The starting design is a 94-residue minibinder modelled against bacterial holo-[acyl-carrier-protein] synthase. It lays its second helix across a hydrophobic patch and a neighbouring loop, while its first helix meets a cluster of arginines. All structures and binding outcomes described here are computed rather than measured.

Target: MIEGIGIDIVEVERFKGAIERRGEGFLKRLFTDREILYARGKRRPEVHLAARFAAKVCVIKAFGSPLRFREVEILNEASGRPVVFAKALDKDFRISISITHDGGLAVAEALIERL

Starting design: MSEKELEKKLKKALKKVIKAMKKEGVITKKQAKLAKSYVDNAVLGIMASLDKKSAEKFLKAMEKAVKEGDKELLEAIKNELKKIKGWQALDKNN

Computed backbone of the complex, before any changes:
Amino acid sequence: MIEGIGIDIVEVERFKGAIERRGEGFLKRLFTDREILYARGKRRPEVHLAARFAAKVCVIKAFGSPLRFREVEILNEASGRPVVFAKALDKDFRISISITHDGGLAVAEALIERL
Amino acid sequence: MSEKELEKKLKKALKKVIKAMKKEGVITKKQAKLAKSYVDNAVLGIMASLDKKSAEKFLKAMEKAVKEGDKELLEAIKNELKKIKGWQALDKNN
């Protein structure tokens, strides 16, 4: 049964500017250390962080309850496929996300299924 | 104003505007409780999405709405909050 759906779009350069102005402490309020480490290993960390922020927003929209940004963790399988970890949802729900980036925009969607 | 001061003021203003919206009948008691649970997300969403000047303008609009108790301004603030990333309160069935 579908609990909810979310879609969101993040402008990468605007998001990059917000992170840069506010520094490391702000970044860690949005992202886990694992997410930051993953992004920093990429050629364009700002793209990966913006995409994860969009995905977190999508999950919050789809669930409709106040999950903290850090409580929605976006990691990658060995294949590169993004996967979501959210402890509050892990027993009763399945979360699927899709992420893309093009033209300076990061776009994400989330589907939450009640099990 | 520093980014840190702006963040602190945004959090304080959000709490006050929710209280004012409840007092003026713009939202129900149940809606106010849910909205309070999103305050931390809303602050981070504003900081991640708006430049400093725009965030300060929003802060001033919230402070004005609270000070005046103006129902129309509070309704406008409610509608702007619906656009904030990470905020999912006040959209429908409480």
């Amino acid at each position: 049964m579908i609990e909810g759906i979310g879609i969101d779009i993040v402008e990468v350069e605007r998001f990059k500017g917000a992170i840069e102005r506010r520094g490391e402490g702000f970044l860690k309020r949005l992202f886990t250390d694992r997410e930051i480490l993953y992004a920093r290993g990429k050629r364009r960390p700002e793209v990966h962080l913006a995409a994860r922020f969009a995905a977190k927003v999508c999950v919050i929209k789809a669930f409709g309850s106040p999950l903290r940004f850090r409580e929605v963790e976006i990691l990658n399988e060995a294949s590169g496929r993004p996967v979501v970890f959210a402890k509050a949802l892990d027993k009763d729900f399945r979360i699927s996300i899709s992420i893309t980036h093009d033209g300076g925009l990061a776009v994400a969607e989330a589907l939450i299924e009640r099990l | 104003m520093s980014e840190k001061e702006l963040e602190k003021k945004l959090k304080k203003a959000l709490k006050k505007v929710i209280k004012a919206m409840k007092k003026e009948g713009v939202i129900t008691k149940k809606q106010a409780k849910l909205a309070k649970s999103y305050v931390d997300n809303a602050v981070l969403g504003i900081m991640a999405s708006l430049d400093k000047k725009s965030a300060e303008k929003f802060l001033k609009a919230m402070e004005k709405a609270v000070k005046e108790g103006d129902k129309e301004l509070l309704e406008a603030i409610k509608n702007e909050l619906k656009k904030i990333k990470g905020w999912q309160a006040l959209d429908k069935n409480n």

Binder L44, M47 and A48 gather around target F26, and binder E3 and E7 face target R21, R22 and R29. From a loop near the binder's end, K85 reaches a target strand at D8 and I9. The starting sequence is the initial working design, and every change is made to the binder.

The first design changes L to A at position 50, which grazes target R21 and R22, and K to Y at position 85, which pairs with D8, hydrogen-bonds to the I9 backbone and lies against F53 and V57. Together they are predicted to impair binding. Y85 finds no steady partner, probably because a neutral ring cannot replace the lysine's charged tip.

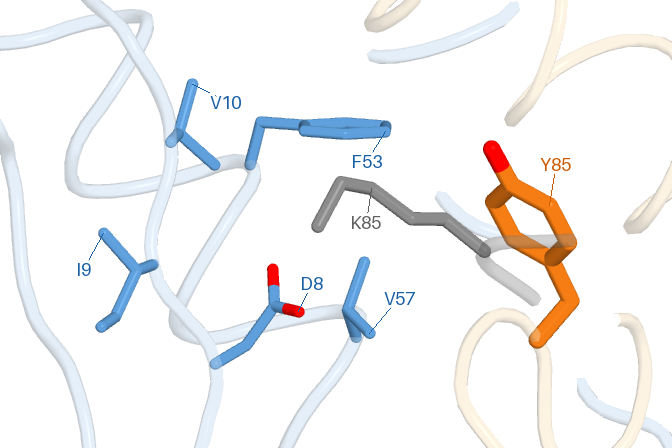
K to Y at position 85 near target D8, I9, F53 and V57, with the old side chain gray, the new one orange and target residues blue. The close-ups each come from a single predicted structure, whose polar contacts are dashed; the text follows the consensus of the predictions, so the two can differ.

Next come K to R at position 85, the partner of target D8, and Q to N at position 88, which rests on target K61. Predicted binding weakens. R85 keeps the salt bridge and backbone bond but leaves V57, while N88 bonds to the K61 backbone. Shape may therefore matter alongside charge.

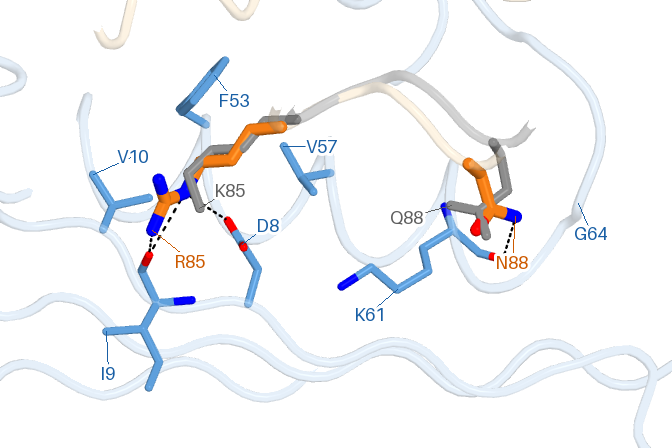
K to R at position 85 and Q to N at position 88, with target D8, I9, V57 and K61.

Binder Y38 hydrogen-bonds to the backbone of target G64 and S65, and Q88 touches K61. Changing Y to F at position 38 and Q to R at position 88 is predicted to impair binding. Without the hydroxyl, F38 only packs against the loop. R88 bonds to the K61 backbone, but may suffer from meeting a like charge.

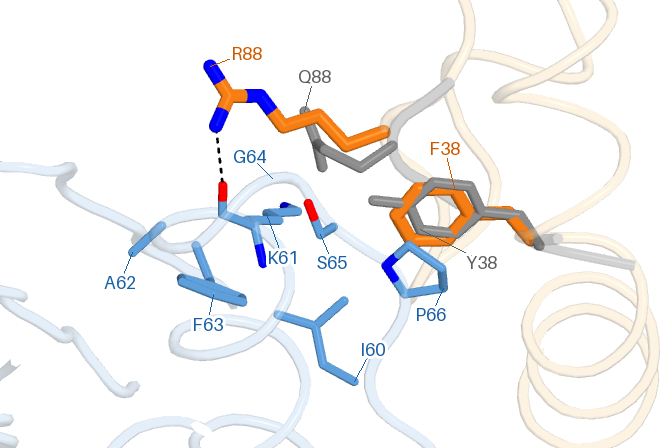
Y to F at position 38 and Q to R at position 88, with target K61, G64, S65 and P66.

Another design changes N to E at position 41, bonded to the backbone of target L67, and M to K at position 47, lying on R22 and F26. Predicted binding holds level, and the working design stays. E41 bonds to the F69 backbone and lies along R68, whereas K47 brings positive charge close to R22 and R29. A gain and a penalty may cancel.

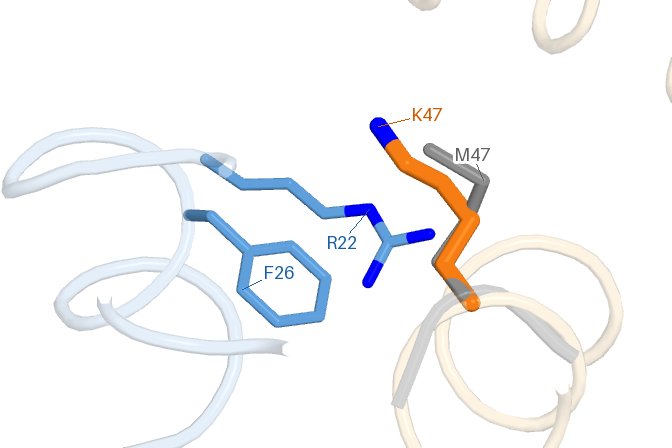
M to K at position 47, with target R22 and F26.

D to Q at position 40, the salt-bridge partner of target R68, accompanies A to E at position 48, nestled among F15, F26 and F53. The pair is predicted to impair binding. Q40 loses the bridge, and although E48 forms one with R14, placing a carboxylate among aromatic rings is probably costly.

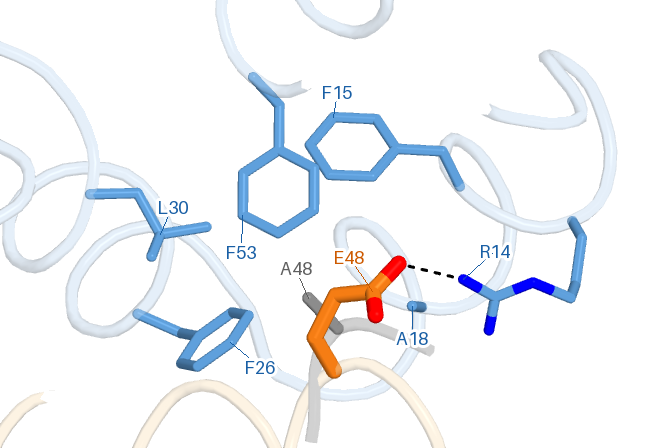
A to E at position 48, with target R14, F15, F26 and F53.

Y to L at position 38, on the target's G64 to P66 loop, is paired with D to N at position 51, which brushes R21. Binding is predicted to suffer. L38 retains only P66 and N51 remains peripheral. Lost hydrogen bonds or lost negative charge could be responsible.

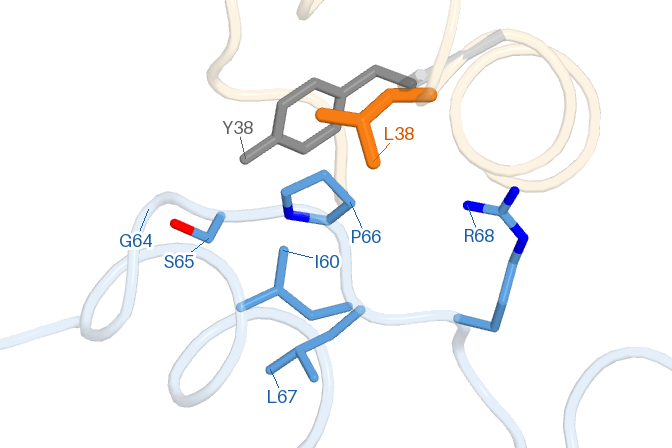
Y to L at position 38, with target G64, S65 and P66.

Binder E7 pairs with target R29, and N41 bonds to the L67 backbone. Changing E to F at position 7 and N to I at position 41 is predicted to impair binding severely. No reliable bound arrangement emerges, so contacts cannot explain the loss, though neither replacement can make the original polar interaction.

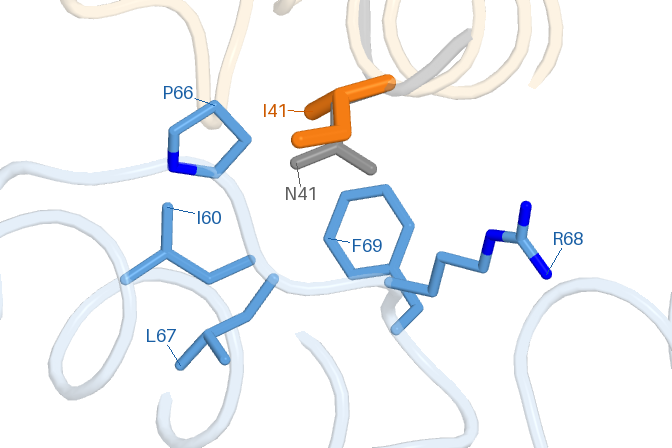
N to I at position 41, with target L67, R68 and F69.

Y to L at position 38, against the target loop, returns with E to D at position 7, opposite R29. Predicted binding is essentially unchanged, and neither is kept. D7 preserves the salt bridge, and binder L34 joins L38 on P66. The tyrosine's hydrogen bonds thus appear dispensable in this setting.

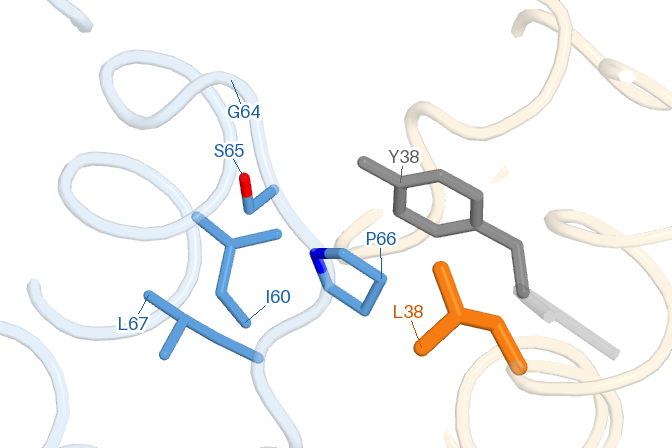
Y to L at position 38, with target G64, S65 and P66.

E to D at position 7, facing target R29, is now combined with L to S at position 44, which covers F26, R29, L30 and F69. The prediction hardly moves, leaving the working design in place. S44 keeps only F69, but D7 pairs with both R22 and R29, perhaps compensating for the lost packing.

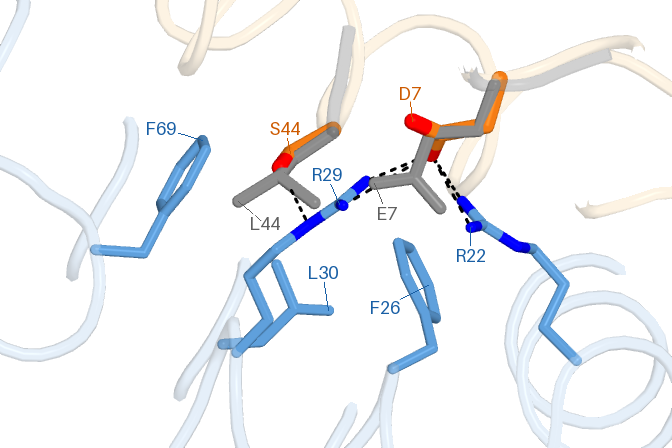
L to S at position 44 and E to D at position 7, with target R22, F26, R29 and F69.

The next changes are E to Q at position 7, the partner of target R29, and Q to M at position 88, beside K61. They are predicted to impair binding. M88 still touches K61, while Q7 trades a salt bridge for a hydrogen bond, suggesting that the charge matters.

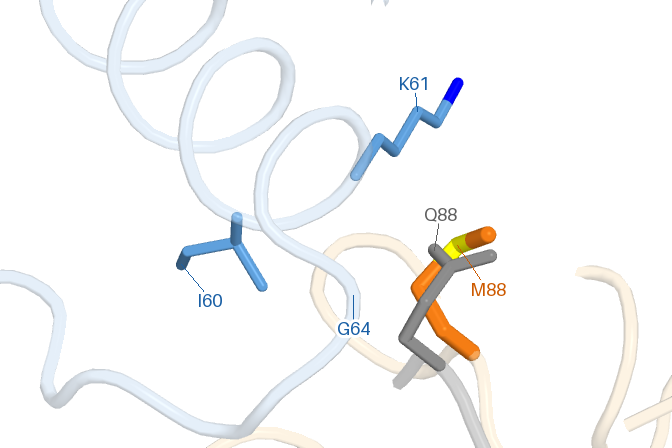
Q to M at position 88, with target I60, K61 and G64.

Binder E3 bridges to target R21 and R22, while G86 scarcely reaches V57, I60 and F69. With E to M at position 3 and G to F at position 86, predicted binding declines. F86 settles against those hydrophobic residues and M3 against R22 and F26, but the added packing apparently fails to repay the lost charge pairing.

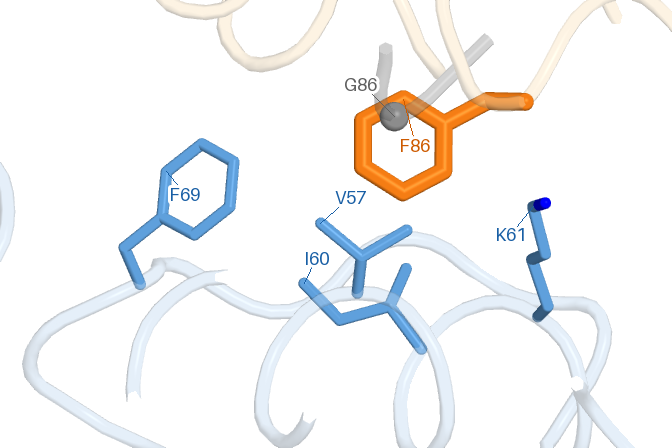
G to F at position 86 near target V57, I60 and F69, with the old binder laid onto the new pose.

E to Q at position 3, beside target R21 and R22, comes with A to P at position 48, in the aromatic patch. This is predicted to impair binding greatly, and the model yields no dependable pose. Proline may distort the helix just as the neutral glutamine gives up the salt bridges.

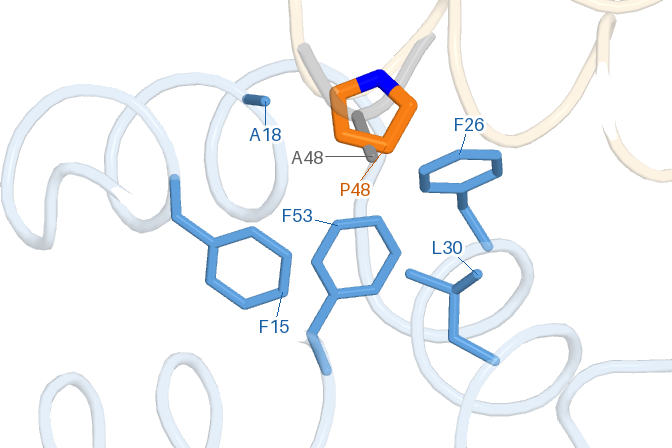
A to P at position 48, with target F15, F26 and F53.

A further design changes Y to M at position 38, on the target loop, and K to L at position 85, at D8 and I9. The predicted effect is weaker binding. M38 keeps only P66, and L85 merely skims I60. Hydrophobic character alone seems a poor substitute for the lysine.

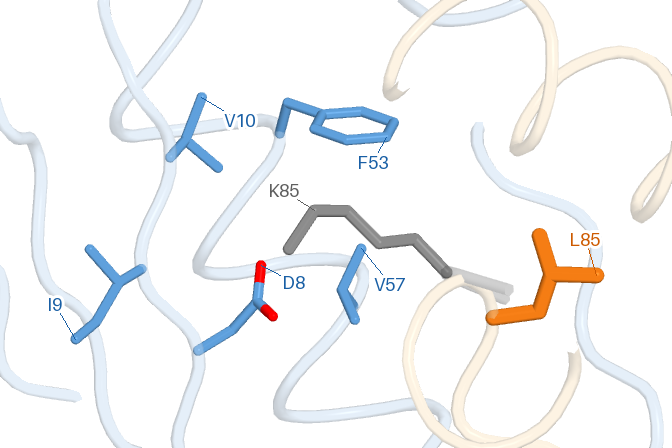
K to L at position 85, with target D8, I9, F53 and V57.

E to D at position 3, paired with target R21 and R22, joins N to E at position 41, bonded to the L67 backbone. The combination is predicted to improve binding and becomes the working design. D3 keeps its salt bridges. E41 again lies along R68 and bonds to the F69 backbone, while binder S37 bonds to R68 and Y38 gives up G64 and S65 for L67. An acid plausibly suits this spot beside an arginine, though neither change is tested alone.

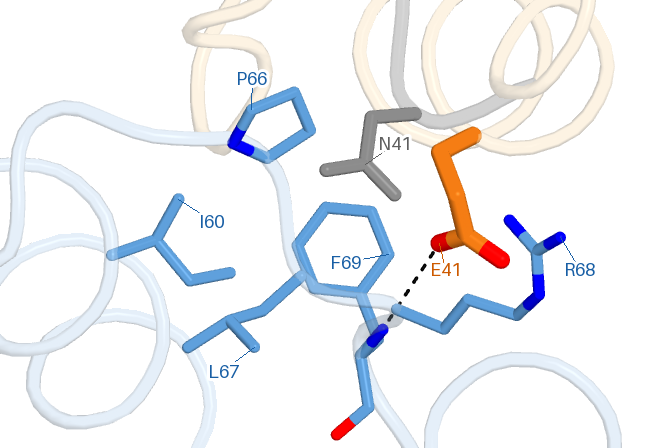
N to E at position 41, with target L67, R68 and F69.

Binder Y38 now rests on target P66, L67 and R68, and Q88 on I60, K61, G64 and S65. Changing Y to W at position 38 and Q to E at position 88 is predicted to impair binding sharply. W38 keeps the same partners, but E88 is left with a glancing touch on K61. That retreat may explain the loss, despite the seemingly complementary charge.

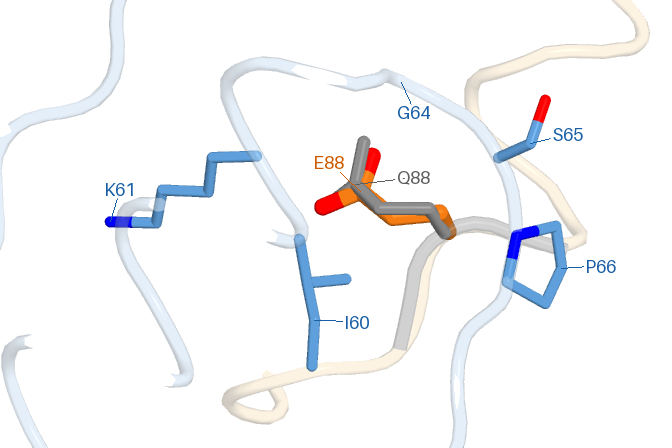
Q to E at position 88, with target I60, K61, G64 and S65.

T to S at position 28, which has no lasting target contact, is paired with L to G at position 50, which brushes target R22. These loop changes are predicted to improve binding, and both enter the working design. Neither new residue makes substantial contact, so the cause is unclear. A more flexible loop may let the helices resettle: binder E7 gains R22 as D3 loses that bridge, and A48 takes over L30 from L44.

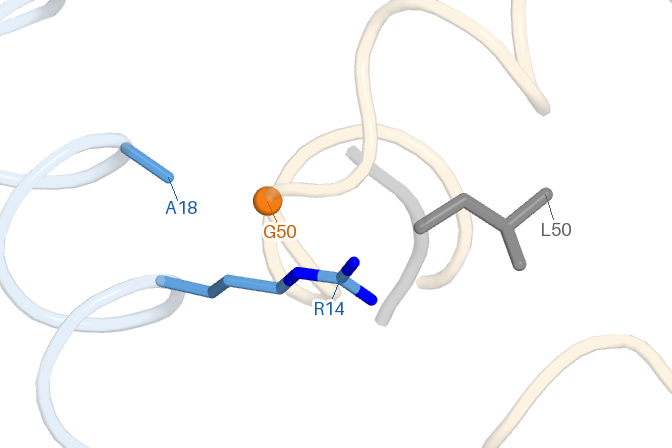
L to G at position 50 near target R14 and A18, with the old binder laid onto the new pose.

Binder E41 engages target R68 and F69, and K85 holds D8 and I9. E to P at position 41 with K to A at position 85 is predicted to impair binding. Both replacements make only marginal contact, and the vanished salt bridges and backbone bonds offer a likely reason.

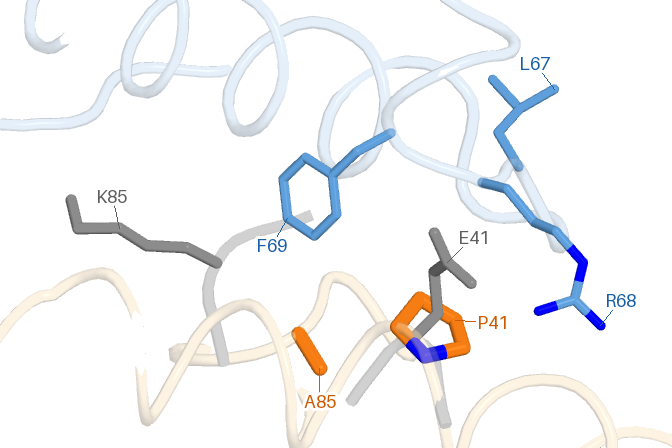
K to A at position 85 and E to P at position 41, with target L67, R68 and F69 and the old binder laid onto the new pose.

E to D at position 7, now bridging target R22 and R29, is tried with A to L at position 89, barely reaching P66. Predicted binding falls. D7 keeps its bridges and L89 finds no stable partner, so the contacts leave this result unexplained.

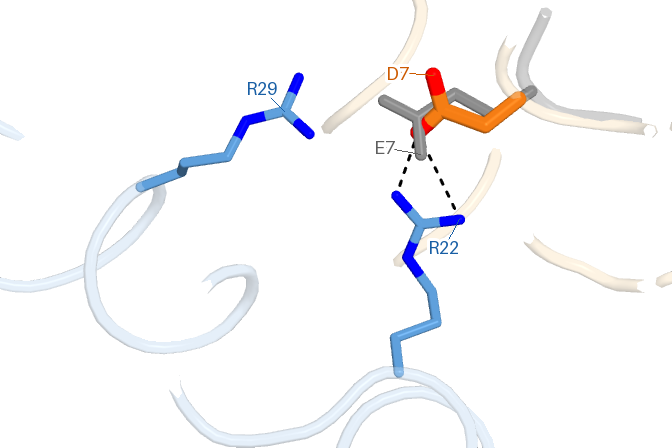
E to D at position 7, with target R22 and R29.

The best design overall carries D3, S28, E41 and G50. It has a confidently modelled interface and is predicted to bind far better than the starting design.

Final design: MSDKELEKKLKKALKKVIKAMKKEGVISKKQAKLAKSYVDEAVLGIMASGDKKSAEKFLKAMEKAVKEGDKELLEAIKNELKKIKGWQALDKNN

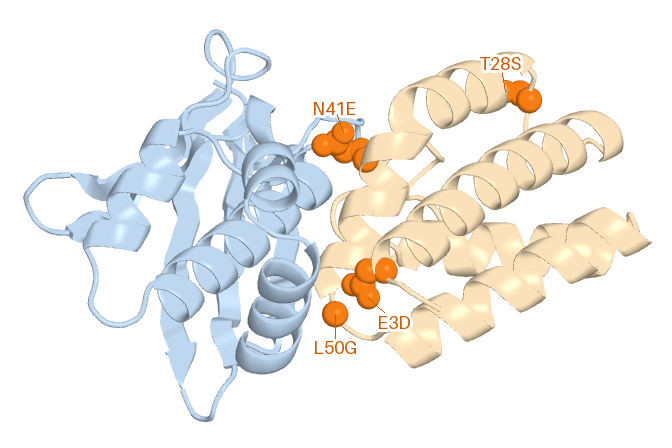
The final complex, with the target pale blue, the binder pale orange and the changed side chains as orange spheres.

For this target, the predictions favor acids facing its arginines: binder positions 3 and 7 opposite R21, R22 and R29, position 41 beside R68, and position 51 near R14. They favor nonpolar side chains around target F26, with a small alanine at binder position 48, although position 44 shows some tolerance. Binder Y38 covers the target's P66 to R68 loop, K85 supplies both charge and reach for target D8 and I9, and Q88 fits against target K61. Small residues at binder loop positions 28 and 50 are favored together.

With the caution that every change is tested in a pair, the predictions argue against neutralizing the acids at binder positions 3 and 7, replacing K85 or Q88, putting proline in the second helix, or adding charge within the aromatic patch.